User: My target is a cytoplasmic protein, or possibly one domain of it: MKKITQQDALVYIMITTSAADTTMTDAELESIGNVVTRLPVFRGFDTGRLPQIANDCYALLADEDGLEKILDLAHEALPERLYDTAYALAVEVAAADLHVEQEELEFLQMLRDRWTLDELTVAAIERSARVRFRKLDPVV

The starting design is an 81-residue minibinder: DKKKKIKKIFKLIKNFLKFMIFILKSPKFKKLSKEEFKKKKKQFFKSFKKLIKNLYKKYFKNNPLNKKDLKKFLKKFKKIQ

Predicted complex (target, then binder):
């Protein structure tokens, strides 16, 4: 089985959240761009590699069992201490356009199951996203 | 079954193209000179063709993509400025 880097695995997770069985939105693209250019886990990341990473990821997504293959690659590539980081990035992308599709919810569940994330960690990540993406109440 | 697979493949190709346009044009990434942009666009075009060919190998046993659909995707990519 081909191994990928930790940074490649995080990109795979974000692409898959946005692109598996749904149309990728501009908000989701902006979120991925912000993550890969700003977060410390992407320090030293060559964004010039994004085309090759995307090509490999989309080729896997085309397989019937592509989601499981992507999860296998990411699980092998990421240390356990980054599983919650990967989940948080997936949630960030899923929440980017203030509407979470059913396919995105299913992928998030696959991540939770695969990494057996504890419920407090999951709740904290999801709560943080929920509070950050609230709309203001309309003025009466 | 074949109809669902074709729909999934077209959706993936569309998403891949959209992602590539974002990489090339977004100000979040390093500004490219005209020469660098042209070189990167050529590299992305090769990757895009490779993806399409691989998808068709896997699902259609080397049957070529419909020639008109392939030209439409490639034409959209070539128009990236």
């Amino acid at each position: 089985m081909k191994k990928i880097t930790q940074q490649d695995a995080l990109v795979y997770i974000m692409i898959t959240t946005s692109a598996a069985d749904t149309t990728m939105t501009d908000a989701e693209l902006e979120s991925i761009g912000n993550v890969v250019t700003r977060l410390p886990v992407f320090r030293g990341f060559d964004t010039g590699r994004l085309p090759q990473i995307a090509n490999d990821c989309y080729a896997l997504l085309a397989d019937e069992d592509g989601l499981e293959k992507i999860l296998d690659l990411a699980h092998e590539a990421l240390p356990e201490r980054l599983y919650d980081t990967a989940y948080a990035l997936a949630v960030e992308v899923a929440a980017a356009d203030l509407h979470v599709e059913q396919e995105e919810l299913e992928f998030l569940q696959m991540l939770r199951d695969r990494w057996t994330l504890d419920e407090l960690t999951v709740a904290a990540i999801e709560r943080s996203a929920r509070v950050r993406f609230r709309k203001l109440d309309p003025v009466v | 079954d074949k109809k669902k697979k074709i729909k999934k493949i077209f959706k993936l190709i569309k998403n891949f193209l959209k992602f590539m346009i974002f990489i090339l044009k977004s100000p979040k990434f390093k500004k490219l000179s005209k020469e660098e942009f042209k070189k990167k666009k050529k590299q992305f075009f090769k990757s895009f063709k490779k993806l399409i060919k691989n998808l068709y190998k896997k699902y259609f046993k080397n049957n070529p993509l419909n020639k008109k659909d392939l030209k439409k995707f490639l034409k959209k990519f070539k128009k990236i400025q």

How does it sit on the target?

Expert: Its first helix lays L12, F16, F19, F22 and I23 across a largely helical surface that includes target L29, L50, A54, Y58 and L61. Binder N15 hydrogen-bonds to the backbone of target A19, T22 and M24. The binder's following loop reaches target E30 and T37, and its second helix runs past target P51 to D63.

All structures and outcomes here come from computation, with nothing measured in an assay. Each trial is compared with the reference, meaning the best design so far.

User: Assuming the binder variant L12W were built, would it beat the starting design?

Expert: Probably not; it is predicted to fall short. Tryptophan touches target Y58, L61 and A62 just as leucine does, but binder K8 loses its hydrogen bond to target L61, and binder N15 loses its hold on target A19. The bulky ring may be displacing its neighbours.

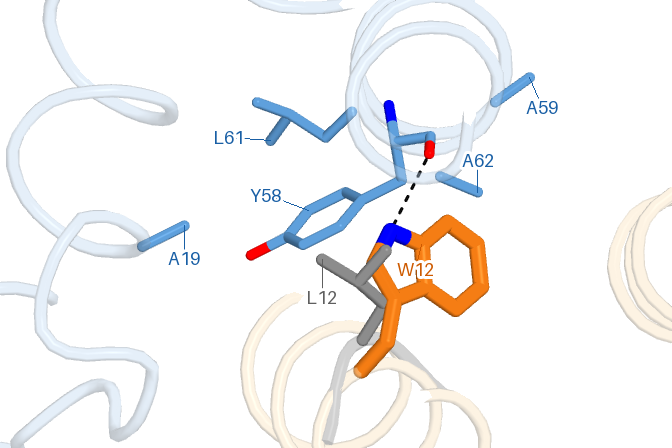
L12W near target Y58, L61 and A62, with the old side chain gray, the new one orange and target residues blue. Each close-up shows one of several predicted models, with close polar atoms joined by dashes; the description keeps to bonds found in a majority of the models.

User: Should I prioritize N15W when choosing binders to make?

Expert: No; predicted binding falls sharply. Asparagine's small amide bonds to the backbone around target T22 and M24. Tryptophan probably cannot fit or reproduce those bonds, though the variant has no reliable placement to confirm this.

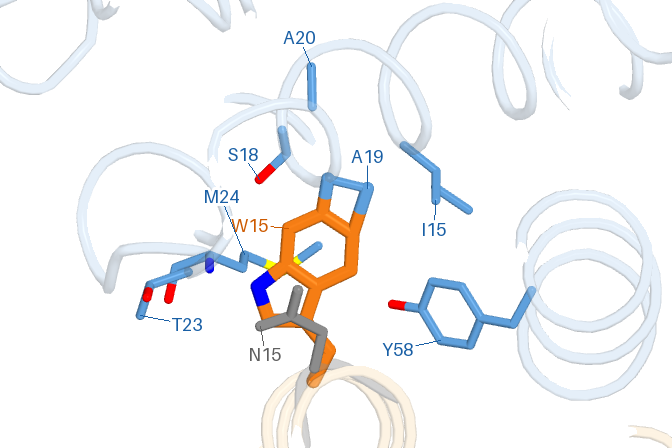
N15W near target A19, T23, M24 and Y58.

User: True or false: L12A/F22L/Y59F makes a weaker binder.

Expert: True, it is predicted to be far weaker. In the reference, binder L12 rests on target Y58, L61 and A62, binder F22 covers target L29, E30 and G33, and binder Y59 bonds to the backbone of target A62. Trimming hydrophobic bulk and a hydroxyl could loosen these contacts, but the new pose is uncertain and no single replacement can be blamed.

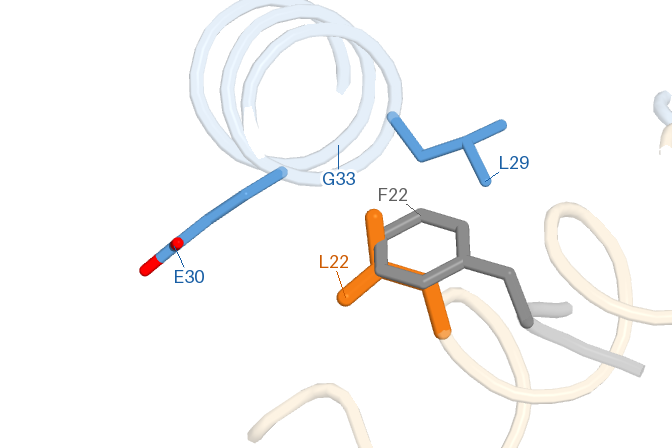
F22L beside target L29, E30 and G33.

User: Is binding worse or better with F16I?

Expert: Much worse, by prediction. Phenylalanine lies against target A54, N55 and Y58. The shorter, branched isoleucine cannot be placed with confidence; my inference is that this patch needs the ring's reach or flat shape as well as hydrophobicity.

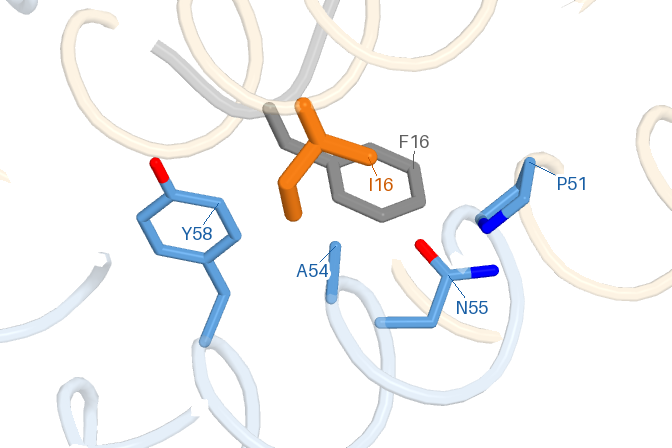
F16I beside target A54, N55 and Y58.

User: If we make K11R/L12I/F44Y, do we lose affinity?

Expert: No, we are predicted to gain it, and this becomes the reference. Arginine trades lysine's bond to the backbone of target D21 for a salt bridge with its acidic side chain. Binder I12 keeps leucine's partners, and binder Y44 still rests on target P51. Elsewhere, binder K8 gains a bond to the backbone of target D63, while binder M20 and L51 lose some packing. The salt bridge is a plausible contributor, but the replacements arrive together, so none earns individual credit.

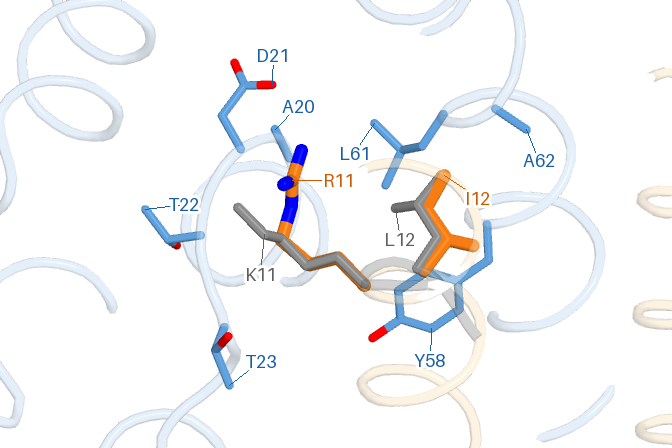
L12I and K11R with target D21, T22, Y58, L61 and A62.

User: Where does R11K/K18Y/K58D stand relative to the reference?

Expert: Far behind in predicted binding, with no dependable pose. In the reference, binder R11, K18 and K58 form salt bridges with target D21, D26 and D63, respectively. The variant undoes the arginine, removes a positive charge and reverses another, which together probably suit these acidic residues poorly.

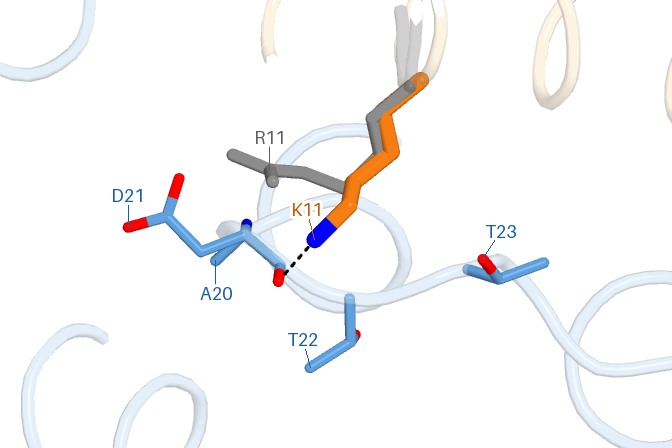
R11K beside target D21 and T22.

User: If I9W were built, would it outdo the reference?

Expert: Probably not; they are predicted to be even, so isoleucine stays. It touches target A62, whereas tryptophan finds no lasting partner. Binder M20 and L51 regain contact with target P51 and Y58, without a net benefit.

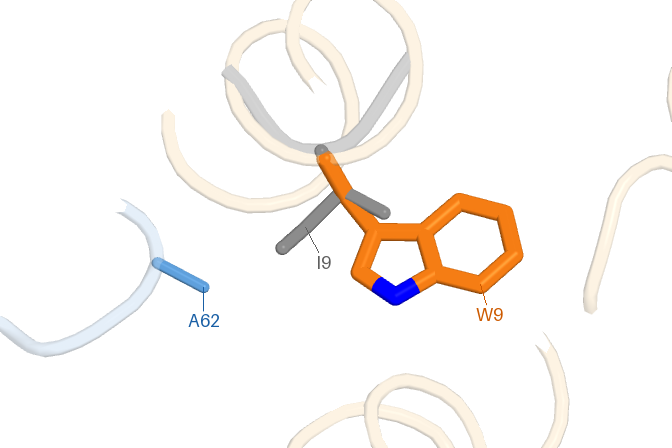
I9W near target A62.

User: Does N15T/K28P/Y59F deserve priority?

Expert: No; expected binding drops steeply, and the arrangement becomes uncertain. Threonine may not reach the target backbone as asparagine does, proline cannot keep lysine's salt bridge to target E30, and phenylalanine lacks the hydroxyl for bonding to target A62. Their separate costs are unknown.

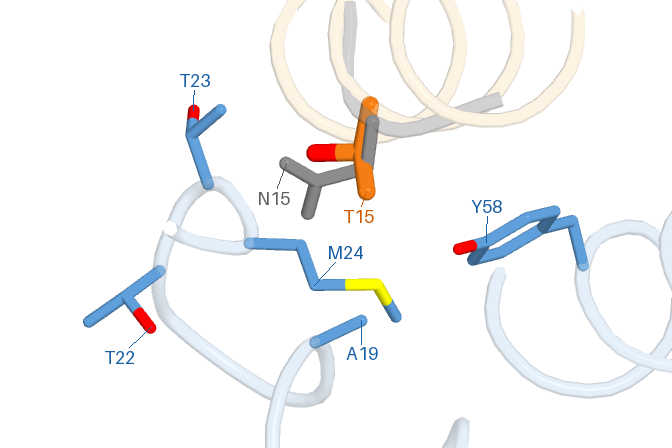
N15T near target A19, T22 and M24.

User: True or false: F22Y weakens binding.

Expert: True, according to the prediction. Tyrosine keeps the ring's contacts with target L29, E30 and G33 and adds a hydrogen bond to E30. However, binder K28 stops resting against that glutamate, and binder S47 loses its backbone bond to target N55. The added bond may not repay those disturbances.

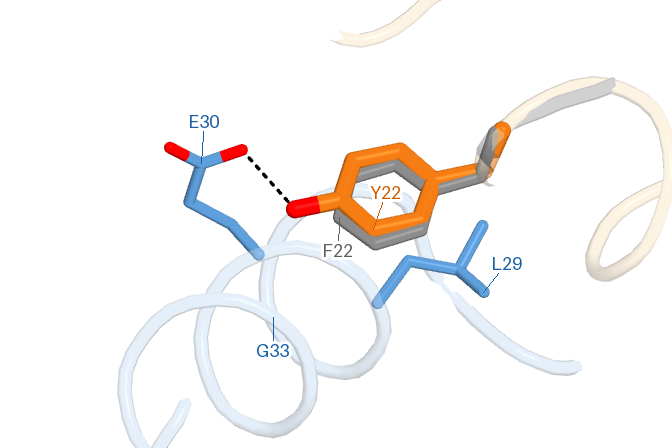
F22Y beside target L29, E30 and G33.

User: Does L70V make binding worse or better?

Expert: Neither; modelled binding is about the same, and the reference stands. This position is in the binder's third helix, where neither side chain steadily touches the target.

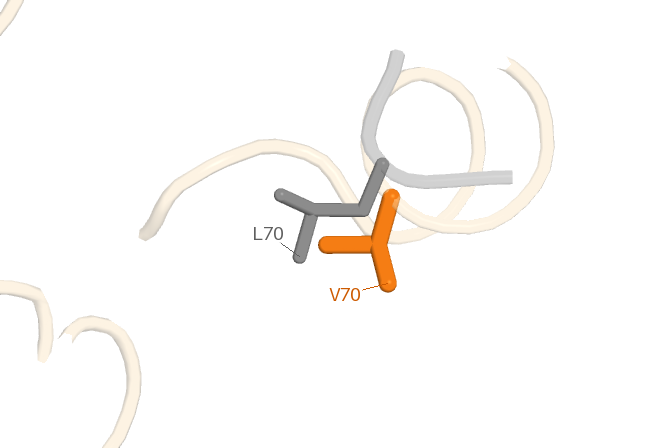
L70V, with no target residue close enough to draw.

User: Do we lose affinity with K28R?

Expert: No, predicted affinity is kept, but without a gain lysine stays. Both residues link the binder's loop to target E30 by a salt bridge and to target N34 by a hydrogen bond. Arginine shifts some packing toward target T37, but seems to do much the same job.

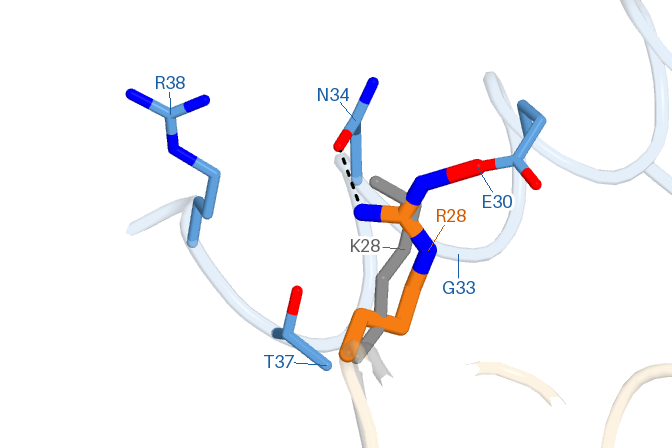
K28R near target E30, N34 and T37.

User: Where does S47E stand against the reference?

Expert: Ahead in predicted binding, so it is carried forward. Serine, in the second helix, bonds to target N55 only through its backbone. Glutamate keeps that bond, adds one from its side chain and lies against target P51 and Q52. Its longer reach probably explains the gain, despite some lost packing at binder F19 and I23.

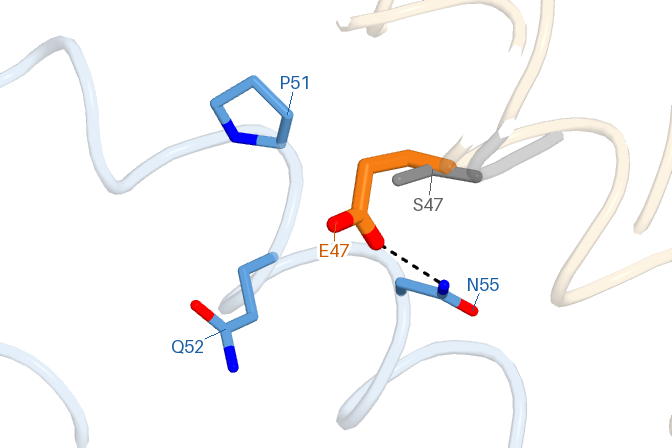
S47E beside target P51, Q52 and N55.

User: Would F22Q, if built, beat this new reference?

Expert: Probably not; it is predicted to fall far short. Glutamine keeps contact with target L29 but gives up target E30 and G33, and binder K18 and K28 lose their salt bridges. Together with the tyrosine result, this suggests the site prefers a wholly nonpolar ring.

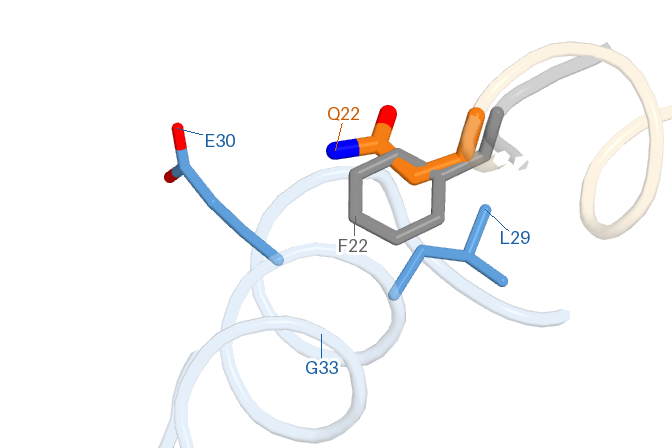
F22Q near target L29, E30 and G33.

User: Should I put F19W high on my list?

Expert: No; computed binding falls a long way. Phenylalanine sits among the hydrophobic target residues I15, L29, L50 and A54. Tryptophan also reaches target M24 and I32 and bonds to target Y58, while binder K8, N15 and K28 lose contacts and others gain some. The contacts do not clearly explain so large a drop, though crowding is possible.

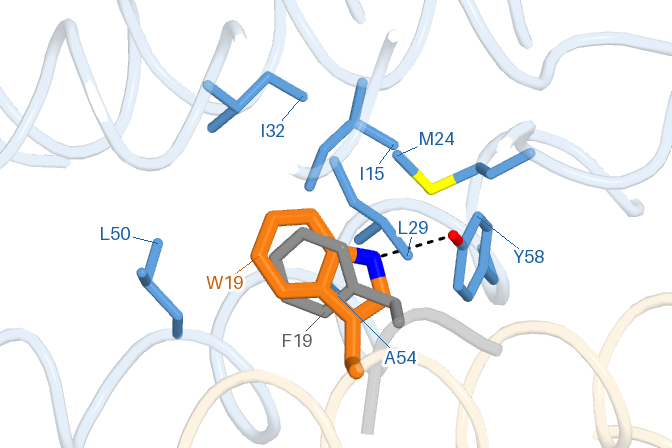
F19W among target I15, M24, L29, I32, L50, A54 and Y58.

User: True or false: I23L gives a weaker binder.

Expert: False, it is predicted to be stronger and becomes the reference. Isoleucine here touches only target L50, while leucine also reaches target P51, although binder F19 loses contact with target L50. Moving the branch outward may let an equally sized side chain fit better.

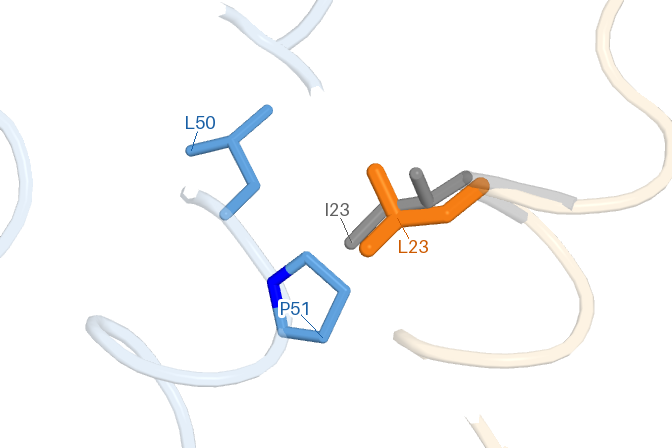
I23L beside target L50 and P51.

User: Is binding worse or better with N15V/F22N/L51Q?

Expert: Far worse in the prediction, with no trustworthy pose. Valine cannot make asparagine's side-chain bonds to the backbone of target T22 and M24. Polar amides also replace binder F22, beside target L29, and binder L51, beside target Y58 and A59. Any of these apparent mismatches could contribute.

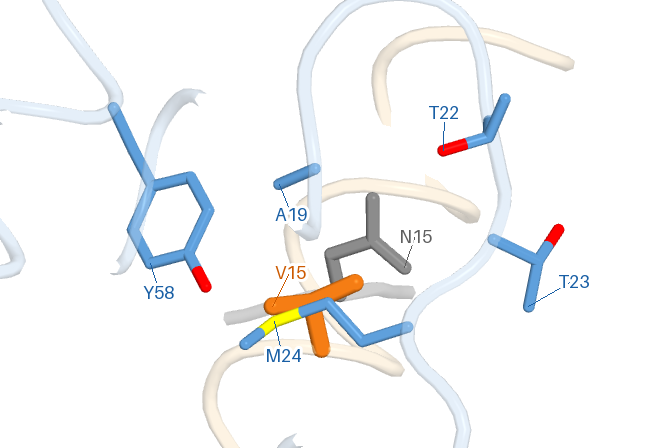
N15V, laid onto the earlier design's pose, near target A19, T22, M24 and Y58.

User: Which design is best overall?

Expert: The one carrying K11R/L12I/I23L/F44Y/S47E, which has a confidently modelled interface and is predicted to bind far better than the start: DKKKKIKKIFRIIKNFLKFMIFLLKSPKFKKLSKEEFKKKKKQYFKEFKKLIKNLYKKYFKNNPLNKKDLKKFLKKFKKIQ

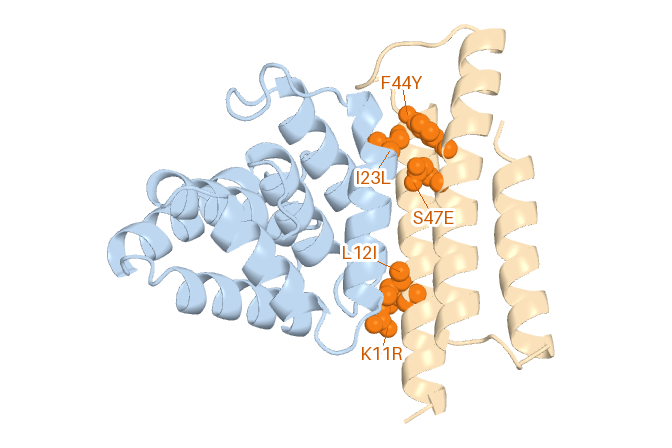
The final complex, with the target pale blue, the binder pale orange and side chains that differ from the start as orange spheres.

User: What does this target want from a binder?

Expert: The predictions favor a closely fitted hydrophobic face on the binder's first helix: phenylalanine at 16, 19 and 22, leucine at 23 and a medium aliphatic residue at 12. Beside it, they favor asparagine at 15 to bond with the target's backbone, and on the second helix, glutamate at 47 to reach target N55. Positive residues at binder positions 11, 18, 28 and 58 face target D21, D26, E30 and D63, though the value of each charge is not isolated.

They disfavor tryptophan at binder positions 12, 15 and 19, isoleucine at 16 and added polarity at 22. Extra contacts alone are a poor guide, since a replacement can gain them while its neighbours lose theirs.